A helical minibinder against a rotifer LITAF domain-containing protein

The starting design is an 87-residue minibinder that rests its second and fourth helices against a LITAF domain-containing protein from Brachionus plicatilis. All the structures and binding outcomes here are computed, and none is measured.

Target sequence: MSDKEKTLSDISKRKLDKQFKNRELPICPKCGNNQSMIPSVRGKPSEDLYLYSKLGHVKLSGCCETYEGWCKKCENFI

Starting design: MILMIKKILKKLNLKENLFFIEFALKMYSKLIKSASSKEKKFIKKEMREFRKLVDKFEKKNYKKLKLSDRAYLEAIMGEIDNLIKNN

Computed backbone of the complex, before any changes:
Amino acid sequence: MSDKEKTLSDISKRKLDKQFKNRELPICPKCGNNQSMIPSVRGKPSEDLYLYSKLGHVKLSGCCETYEGWCKKCENFI
Amino acid sequence: MILMIKKILKKLNLKENLFFIEFALKMYSKLIKSASSKEKKFIKKEMREFRKLVDKFEKKNYKKLKLSDRAYLEAIMGEIDNLIKNN
């Protein structure tokens, strides 16, 4: 089955929002604020977490580094 | 060490290759962070080749890979790019 047929359920999105939307986010040194910051998540994602990242709510970082966040405007990890 | 990585990827099954790709990236990350300027140049060259191998692996196995595995491989390729850029 293709990626295009998978969407994030409302129930799963609400659970992920509870998990990630309350996090304190770092200030981006380039922007000077955290208005474009989203959480960074290390490790192999679940399908739901991947779909959540595609919506722009978190940034997946791979396997090596733990980052405090991702600035969507500046496109860098903090 | 890139020639060894290429040989190993040919011998391993899908699950073993996913683990090995993760291991190889962790090894490159440690190497590039501790390297001299001259050594970093060589390590970056190998990491660019490693990135190509990961991309080819994902494309070859695209239909057999779970969505979560493909997402992880894409994140791994982004991390390779970030390590090259920042070191």
């Amino acid at each position: 089955m293709s990626d295009k047929e998978k969407t994030l359920s409302d129930i799963s999105k609400r659970k992920l929002d509870k998990q990630f939307k309350n996090r304190e986010l770092p200030i981006c040194p380039k922007c000077g604020n955290n208005q474009s910051m989203i959480p960074s998540v290390r490790g192999k994602p679940s399908e739901d977490l991947y779909l959540y990242s595609k919506l722009g709510h978190v940034k997946l970082s791979g396997c090596c580094e733990t980052y405090e966040g991702w600035c969507k405007k500046c496109e860098n990890f903090i | 060490m890139i020639l060894m990585i290429k040989k190993i990827l040919k011998k391993l099954n899908l699950k073993e290759n996913l683990f090995f790709i993760e291991f190889a990236l962790k090894m490159y990350s440690k190497l590039i962070k501790s390297a001299s300027s001259k050594e970093k140049k060589f390590i970056k060259k190998e990491m660019r080749e490693f990135r190509k191998l990961v991309d080819k692996f994902e494309k070859k196995n695209y239909k057999k890979l779970k969505l979560s595995d493909r997402a992880y491989l894409e994140a791994i390729m982004g991390e390779i790019d970030n390590l090259i850029k920042n070191n």

Both helices meet the target loop that runs from Leu60 to Tyr67. From helix 2, the binder's Glu22, Leu25, Lys26 and Ser29 line the target's Cys63 and Cys64, while Lys33 forms a salt bridge with the target's Glu65. Helix 4 covers more ground. At its start, the binder's Leu67 and Ala71 lie against a target helix around Tyr50, and Asp69 and Arg70 pair with the target's Lys44 and Asp3, respectively. The binder's Tyr72, Ala75, Glu79 and Asn82 then follow the loop.

Trial 1. The swap is isoleucine 76 to valine, in helix 4, where the isoleucine only grazes the target's Gly62. In the prediction, the variant behaves as a compromised binder. Valine keeps the same faint contact, so the interface offers no clear explanation. Its missing methyl group may leave the packing a little looser.

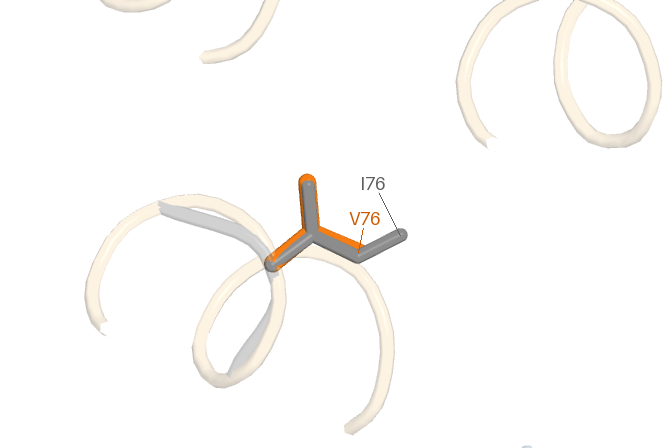
Isoleucine 76 to valine, with no target residue near enough to draw; in the close-ups the old side chain is gray, the new one orange and target residues blue. Throughout, dashed lines are the polar contacts of just the one model drawn; the discussion ignores those that don't recur across predictions.

Trial 2. Glutamate 79, in helix 4, goes to serine. The glutamate lies against the target's Gly62 and Cys64 and hydrogen-bonds to the backbone of Cys63, Cys64 and Glu65. In this model, the swap appears to leave the binder worse at binding the target. Serine merely brushes the target's Ser61 and Cys64, and the hydrogen bonds are gone. A carboxylate can accept bonds from several backbone NH groups at once, and serine is probably too short to stand in for it.

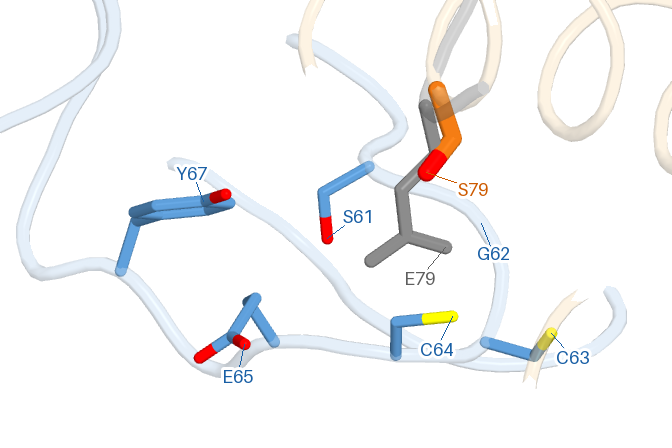
Glutamate 79 to serine, beside the target's Ser61 to Glu65 and Tyr67.

Trial 3. Two swaps come together in helix 4, tyrosine 72 to threonine and alanine 75 to leucine. The tyrosine sits against the target's Gly43, Lys44, Pro45, Gly62 and Cys63, and the alanine against its Leu60. Predicted binding trails far behind that of the current lead, still the starting design. The model cannot place this variant with confidence. Losing a broad ring could leave a gap, and enlarging the alanine could cause crowding, but the two effects cannot be separated.

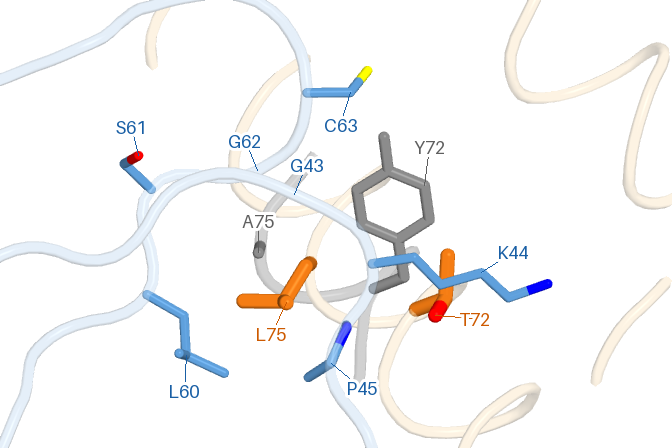
Tyrosine 72 to threonine and alanine 75 to leucine, with the target's Gly43 to Pro45 and Leu60 to Cys63.

Trial 4. The swaps are leucine 25 to methionine, in helix 2, and tyrosine 62 to histidine, in helix 3. The leucine rests on the target's Cys63 and Cys64, while the tyrosine just reaches its Asp3. With both included, the binder is expected to outbind the current lead, and both are carried forward. Met25 covers the same cysteines, and His62 has no lasting target contact. The binder's Lys33 now also lies against the target's Glu65, and its Ile76 against Cys63. A flexible methionine may let the helices settle more closely around the loop, though either swap could be responsible.

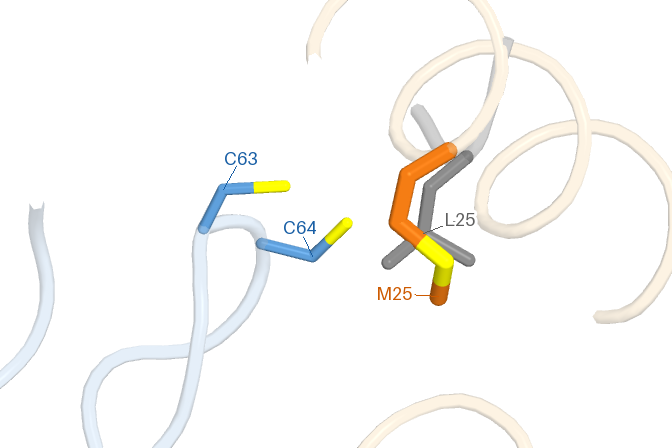
Leucine 25 to methionine, beside the target's Cys63 and Cys64.

Trial 5. Asparagine 82, which hydrogen-bonds from late in helix 4 to the target's Tyr67, goes to histidine. With this swap, the binder appears in the model to bind more tightly, and the variant becomes the current lead. His82 nestles against the target's Tyr67 and Phe77 and hydrogen-bonds to its Asn76. The binder's Glu79 gives up contact with the target's Gly62 but gains Ser61 and Tyr67, including a hydrogen bond to the tyrosine. A ring that is both aromatic and polar seems well suited to this mixed patch.

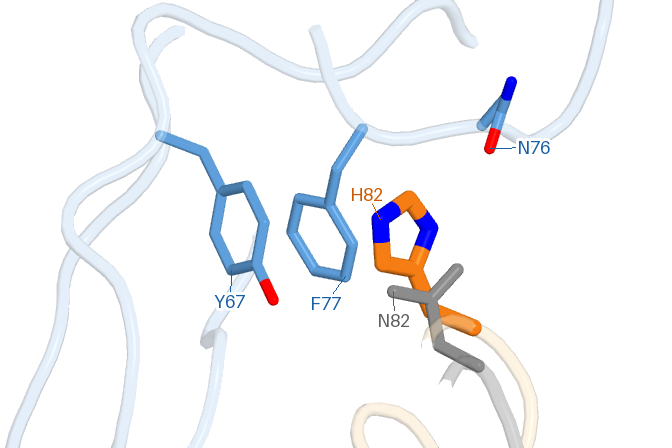
Asparagine 82 to histidine, with the target's Tyr67, Asn76 and Phe77.

Trial 6. Next is leucine 83 to phenylalanine, at a helix 4 position that has only slight contact with the target's Tyr67. The variant behaves as a binder equivalent to the current lead in the prediction, and the leucine stays. Phe83 does reach the target's Cys64 and Glu65. There is apparently room for a ring here, but the added contact brings no net benefit.

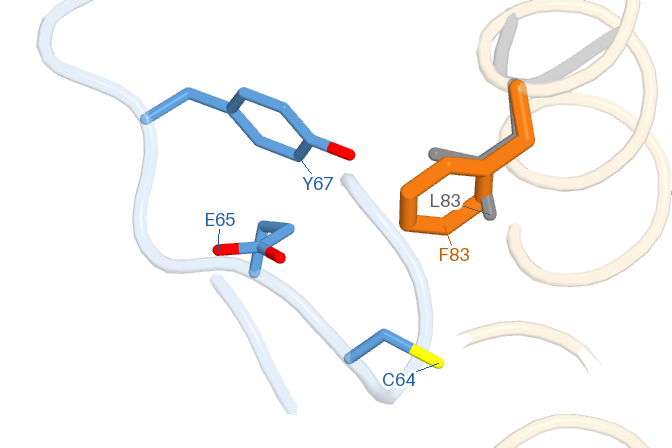
Leucine 83 to phenylalanine, near the target's Cys64, Glu65 and Tyr67.

Trial 7. Tyrosine 72 goes to phenylalanine, removing the hydroxyl from the ring that spans the target's Gly43 to Pro45, Gly62 and Cys63. In this model, the swap appears to weaken binding. Phe72 touches the same residues and the binder's Ile76 gains the target's Gly62, but helix 2 suffers. Met25 leaves both target cysteines, Lys33 no longer lies along the target's Glu65, and Lys26 comes near the like-charged Arg42 of the target. The hydroxyl may help set how the binder sits, although no hydrogen bond is seen for it.

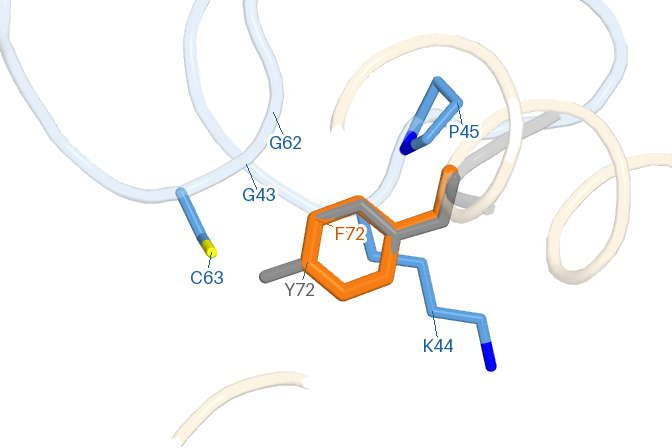
Tyrosine 72 to phenylalanine, among the target's Gly43 to Pro45, Gly62 and Cys63.

Trial 8. This trial pairs glutamate 74 to histidine with glutamate 79 to tryptophan, both in helix 4. Glu74 skims the target's Tyr50 and Lys54, while Glu79 bonds to the loop backbone and the target's Tyr67. Computed binding falls far short of that of the current lead. No reliable binding arrangement emerges. A bulky indole cannot reproduce the carboxylate's hydrogen bonds, which is a likely cause, though the histidine may contribute.

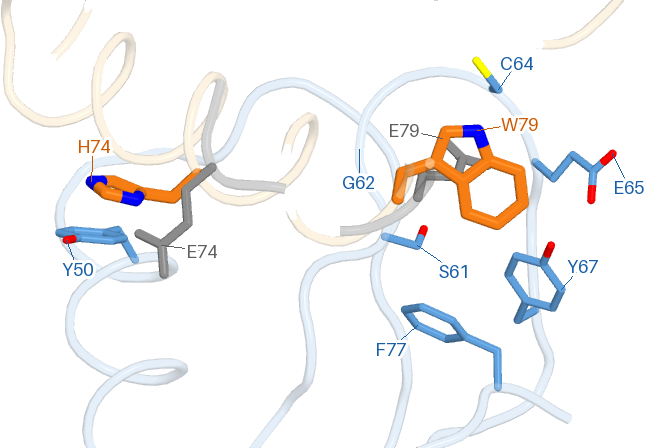
Glutamate 79 to tryptophan and glutamate 74 to histidine, with the target's Tyr50, Ser61, Gly62, Cys64, Glu65, Tyr67 and Phe77.

Trial 9. The swaps are glutamate 22 to threonine, in helix 2, and aspartate 69 to tyrosine, in helix 4. Glu22 lies against the target's Cys63, and Asp69 forms the salt bridge with its Lys44. As long as both are included, the binder is predicted to underperform the current lead by a wide margin. Thr22 makes no consistent contact, and Tyr69 touches the lysine without pairing with its charge. The binder's Met25 loses both cysteines, though its Leu83 picks up the target's Cys64. The lost salt bridge and the loosened helix 2 could both be to blame.

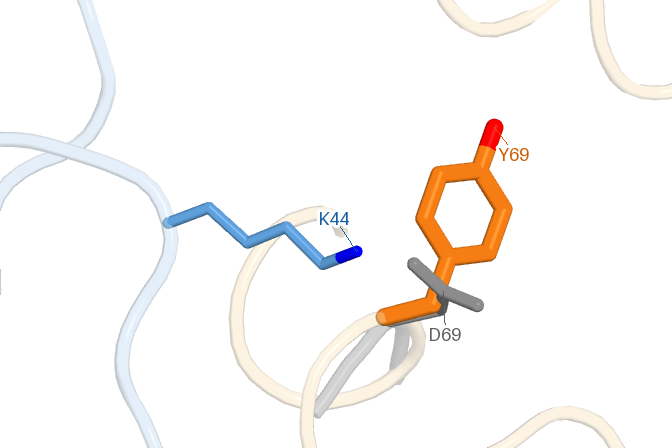
Aspartate 69 to tyrosine, beside the target's Lys44.

Trial 10. Leucine 83, at the fringe of the target's Tyr67, goes to methionine. With this swap, the modelled binder appears to bind less tightly. Met83 reaches the target's Glu65, and the binder's Ile76 and His82 add contact with the target's Gly62 and Asn76, respectively. Helix 2, however, changes as it does in trial 7: Met25 comes off the cysteines, Lys33 loses its close fit to Glu65, and Lys26 nears the target's Arg42. Since phenylalanine is tolerated, that shift is a likelier cause than side-chain size.

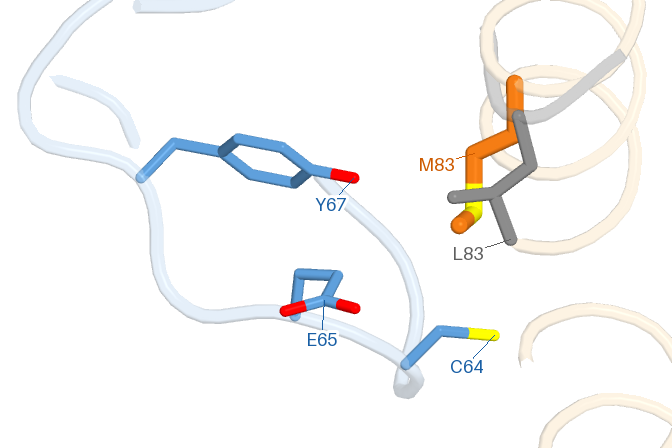
Leucine 83 to methionine, near the target's Cys64, Glu65 and Tyr67.

Trial 11. Aspartate 69 to tyrosine is combined with tyrosine 72 to tryptophan. Both old residues contact the target's Lys44, the aspartate through its charge and the tyrosine as it lies between the two loops. The variant is predicted to behave as a severely compromised binder. The salt bridge disappears, and Trp72 hydrogen-bonds to the backbone of the target's Gly62 but loses Cys63. The binder's Glu22 and Met25 leave the cysteines, while its Ser29, Ile32 and Ile76 make new loop contacts. The larger ring may displace helix 2, but Tyr69 accompanies a similar loss in trial 9, so the cause is unresolved.

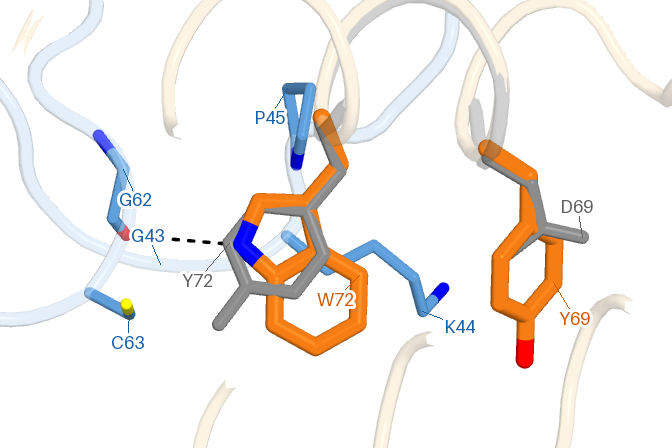
Tyrosine 72 to tryptophan and aspartate 69 to tyrosine, with the target's Gly43 to Pro45, Gly62 and Cys63.

Trial 12. Serine 29, which rests against the target's Cys64 from helix 2, goes to valine. In this model, the swap appears to leave the binder poorer at binding. Valine touches the same cysteine, so the contacts do not account for the result. Its branched side chain may fit this spot in the helix less comfortably.

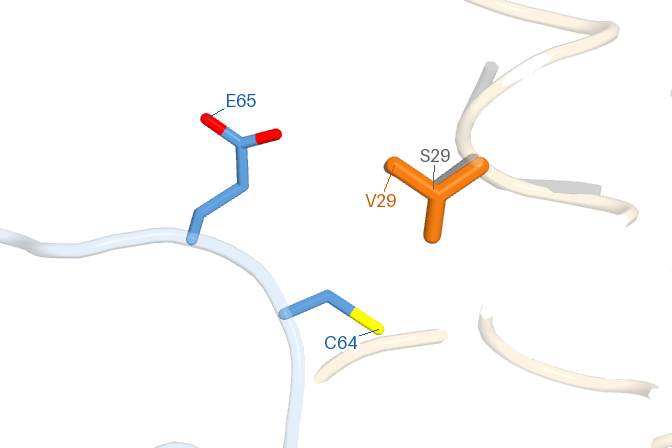
Serine 29 to valine, beside the target's Cys64 and Glu65.

Trial 13. The swap is glutamate 22 to phenylalanine, where helix 2 meets the target's Cys63. Predicted binding lags far behind that of the current lead. Phe22 still contacts the cysteine, and nothing in the contacts explains so large a drop. Threonine also fares poorly here, albeit alongside another swap, so the glutamate's charge or flexible reach may matter.

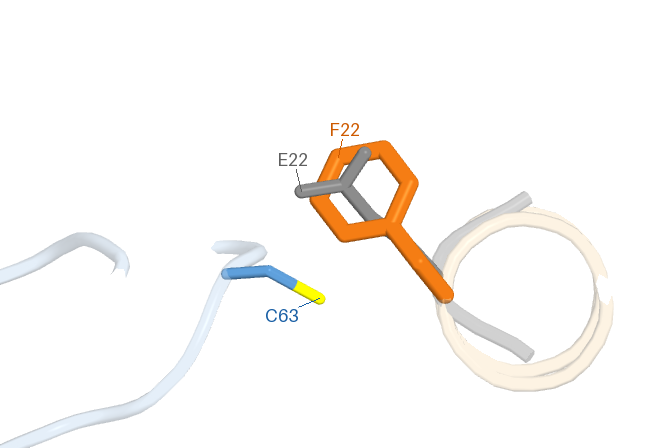
Glutamate 22 to phenylalanine, beside the target's Cys63.

Trial 14. Lysine 26 to valine, in helix 2, comes with leucine 67 to isoleucine, in helix 4. The lysine lies along the target's Cys63, and the leucine against its Glu47 and Tyr50. With this pair included, the binder is expected to underperform the current lead. Val26 only brushes the cysteines, while Ile67 keeps the leucine's contacts and adds the target's Asp3. Thinner cover over Cys63 is a plausible cause, but neither swap is tested alone.

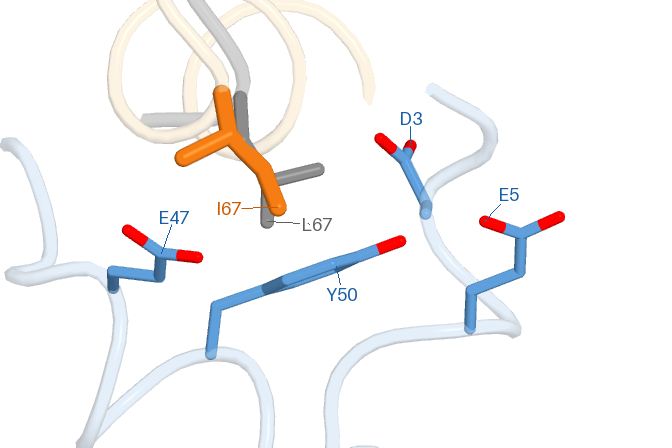
Leucine 67 to isoleucine, with the target's Asp3, Glu5, Glu47 and Tyr50.

Trial 15. Glutamate 79, with its hydrogen bonds to the loop backbone and the target's Tyr67, goes to leucine. With this swap, the binder appears to hold the target less tightly in the prediction. Leu79 touches the target's Cys64 and Tyr67 but cannot bond to them through its side chain. The binder's Ala71 gains the target's Pro45 and its Glu74 bonds to Tyr50, while His82 loses Tyr67. Similar bulk without the carboxylate seems not to be enough.

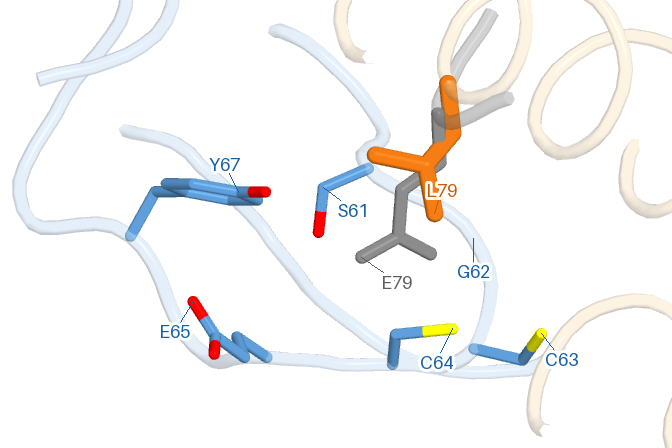
Glutamate 79 to leucine, beside the target's Ser61 to Glu65 and Tyr67.

Trial 16. The swaps are tyrosine 72 to glutamine and lysine 85 to glutamate, both in helix 4. The tyrosine bridges the target's Gly43 to Pro45 and Gly62 to Cys63 stretches, and the lysine just reaches its Glu75. The modelled variant behaves as a heavily compromised binder. Gln72 retains only the target's Lys44 and Gly62, Glu85 has no stable contact, and the binder's His82 loses its bond to the target's Asn76. Losing the ring probably matters, though placing a negative charge near the target's Glu75 could also hurt.

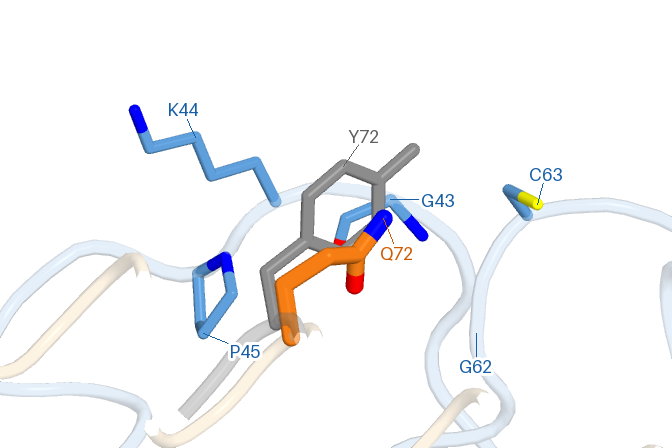
Tyrosine 72 to glutamine, among the target's Gly43 to Pro45, Gly62 and Cys63.

Trial 17. Glutamate 79, bonded to the backbone of the target's Cys63 to Glu65 and to its Tyr67, goes to proline. In this model, the swap appears to leave the binder far worse at binding. Pro79 touches the target's Ser61, Glu65, Tyr67 and Phe77 but makes none of those bonds. Helix 2 rearranges its contacts, with Met25 losing the target's Cys63 and Ser29 trading Cys64 for a bond to Glu65. Proline also lacks the backbone NH a helix needs, which may be why it costs more than serine or leucine.

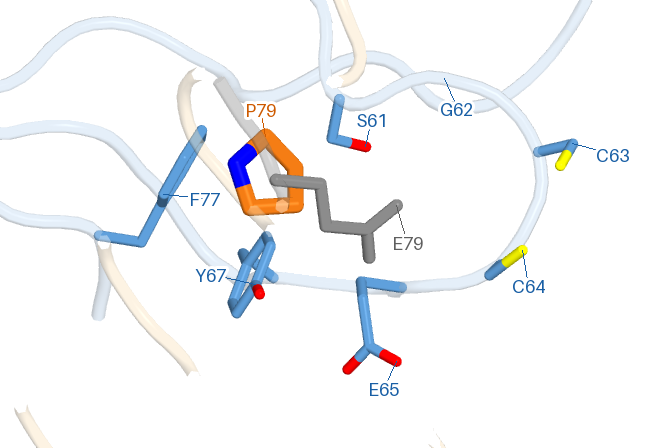
Glutamate 79 to proline, with the target's Ser61 to Glu65, Tyr67 and Phe77.

Trial 18. Leucine 83, in light contact with the target's Tyr67, goes to proline. Computed binding trails that of the current lead by a long way. Pro83 keeps no regular contact, and the binder shifts on the target. Its Glu22 leaves Cys63 for a salt bridge with the target's Lys44, and its Met25 loses both cysteines. Proline probably distorts the end of helix 4, just beyond His82.

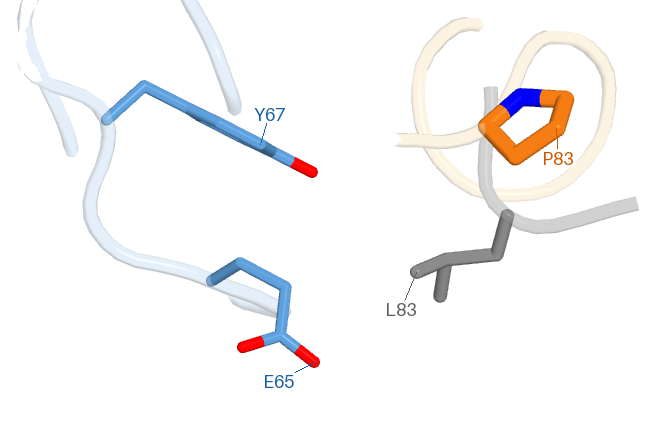
Leucine 83 to proline, near the target's Glu65 and Tyr67.

The best design overall is the one from trial 5, carrying leucine 25 to methionine, tyrosine 62 to histidine and asparagine 82 to histidine. It is predicted to bind far better than the starting design, and its interface is modelled with confidence.

Final design: MILMIKKILKKLNLKENLFFIEFAMKMYSKLIKSASSKEKKFIKKEMREFRKLVDKFEKKNHKKLKLSDRAYLEAIMGEIDHLIKNN

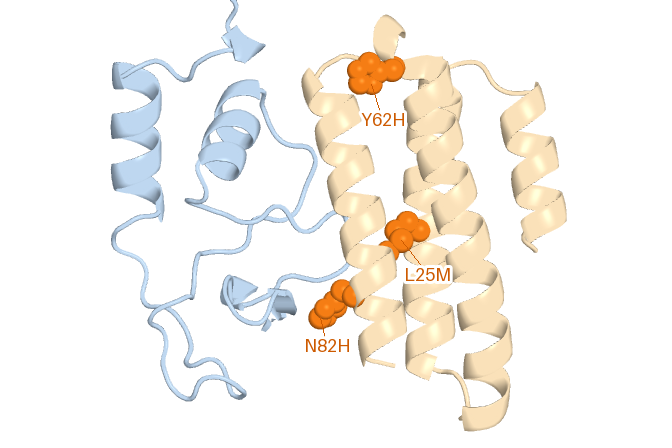
The whole final complex, with the target pale blue, the binder pale orange and the side chains that differ from the start as orange spheres.

The predictions favor a binder that holds the target's Cys63 and Cys64 loop between two helices. On helix 4, they favor glutamate at 79 to bond with the loop backbone, tyrosine at 72 to span the two target loops, and histidine at 82 to meet the target's Tyr67, Asn76 and Phe77. Isoleucine is preferred to valine at binder position 76. Aspartate at 69, opposite the target's Lys44, and a small alanine at 75 look worth keeping, though they are only changed alongside other residues.

On helix 2, the predictions favor glutamate at 22 and a small serine at 29. Methionine at 25, which arrives together with His62, and the lysines at 26 and 33 complete that face. They disfavor proline in helix 4, losing the carboxylate at 79 or even the hydroxyl at 72, and phenylalanine at 22. Several variants with weaker predicted binding gain contacts elsewhere while Met25 slips off the cysteines, so new contacts appear to be a poor trade for a well-seated helix 2.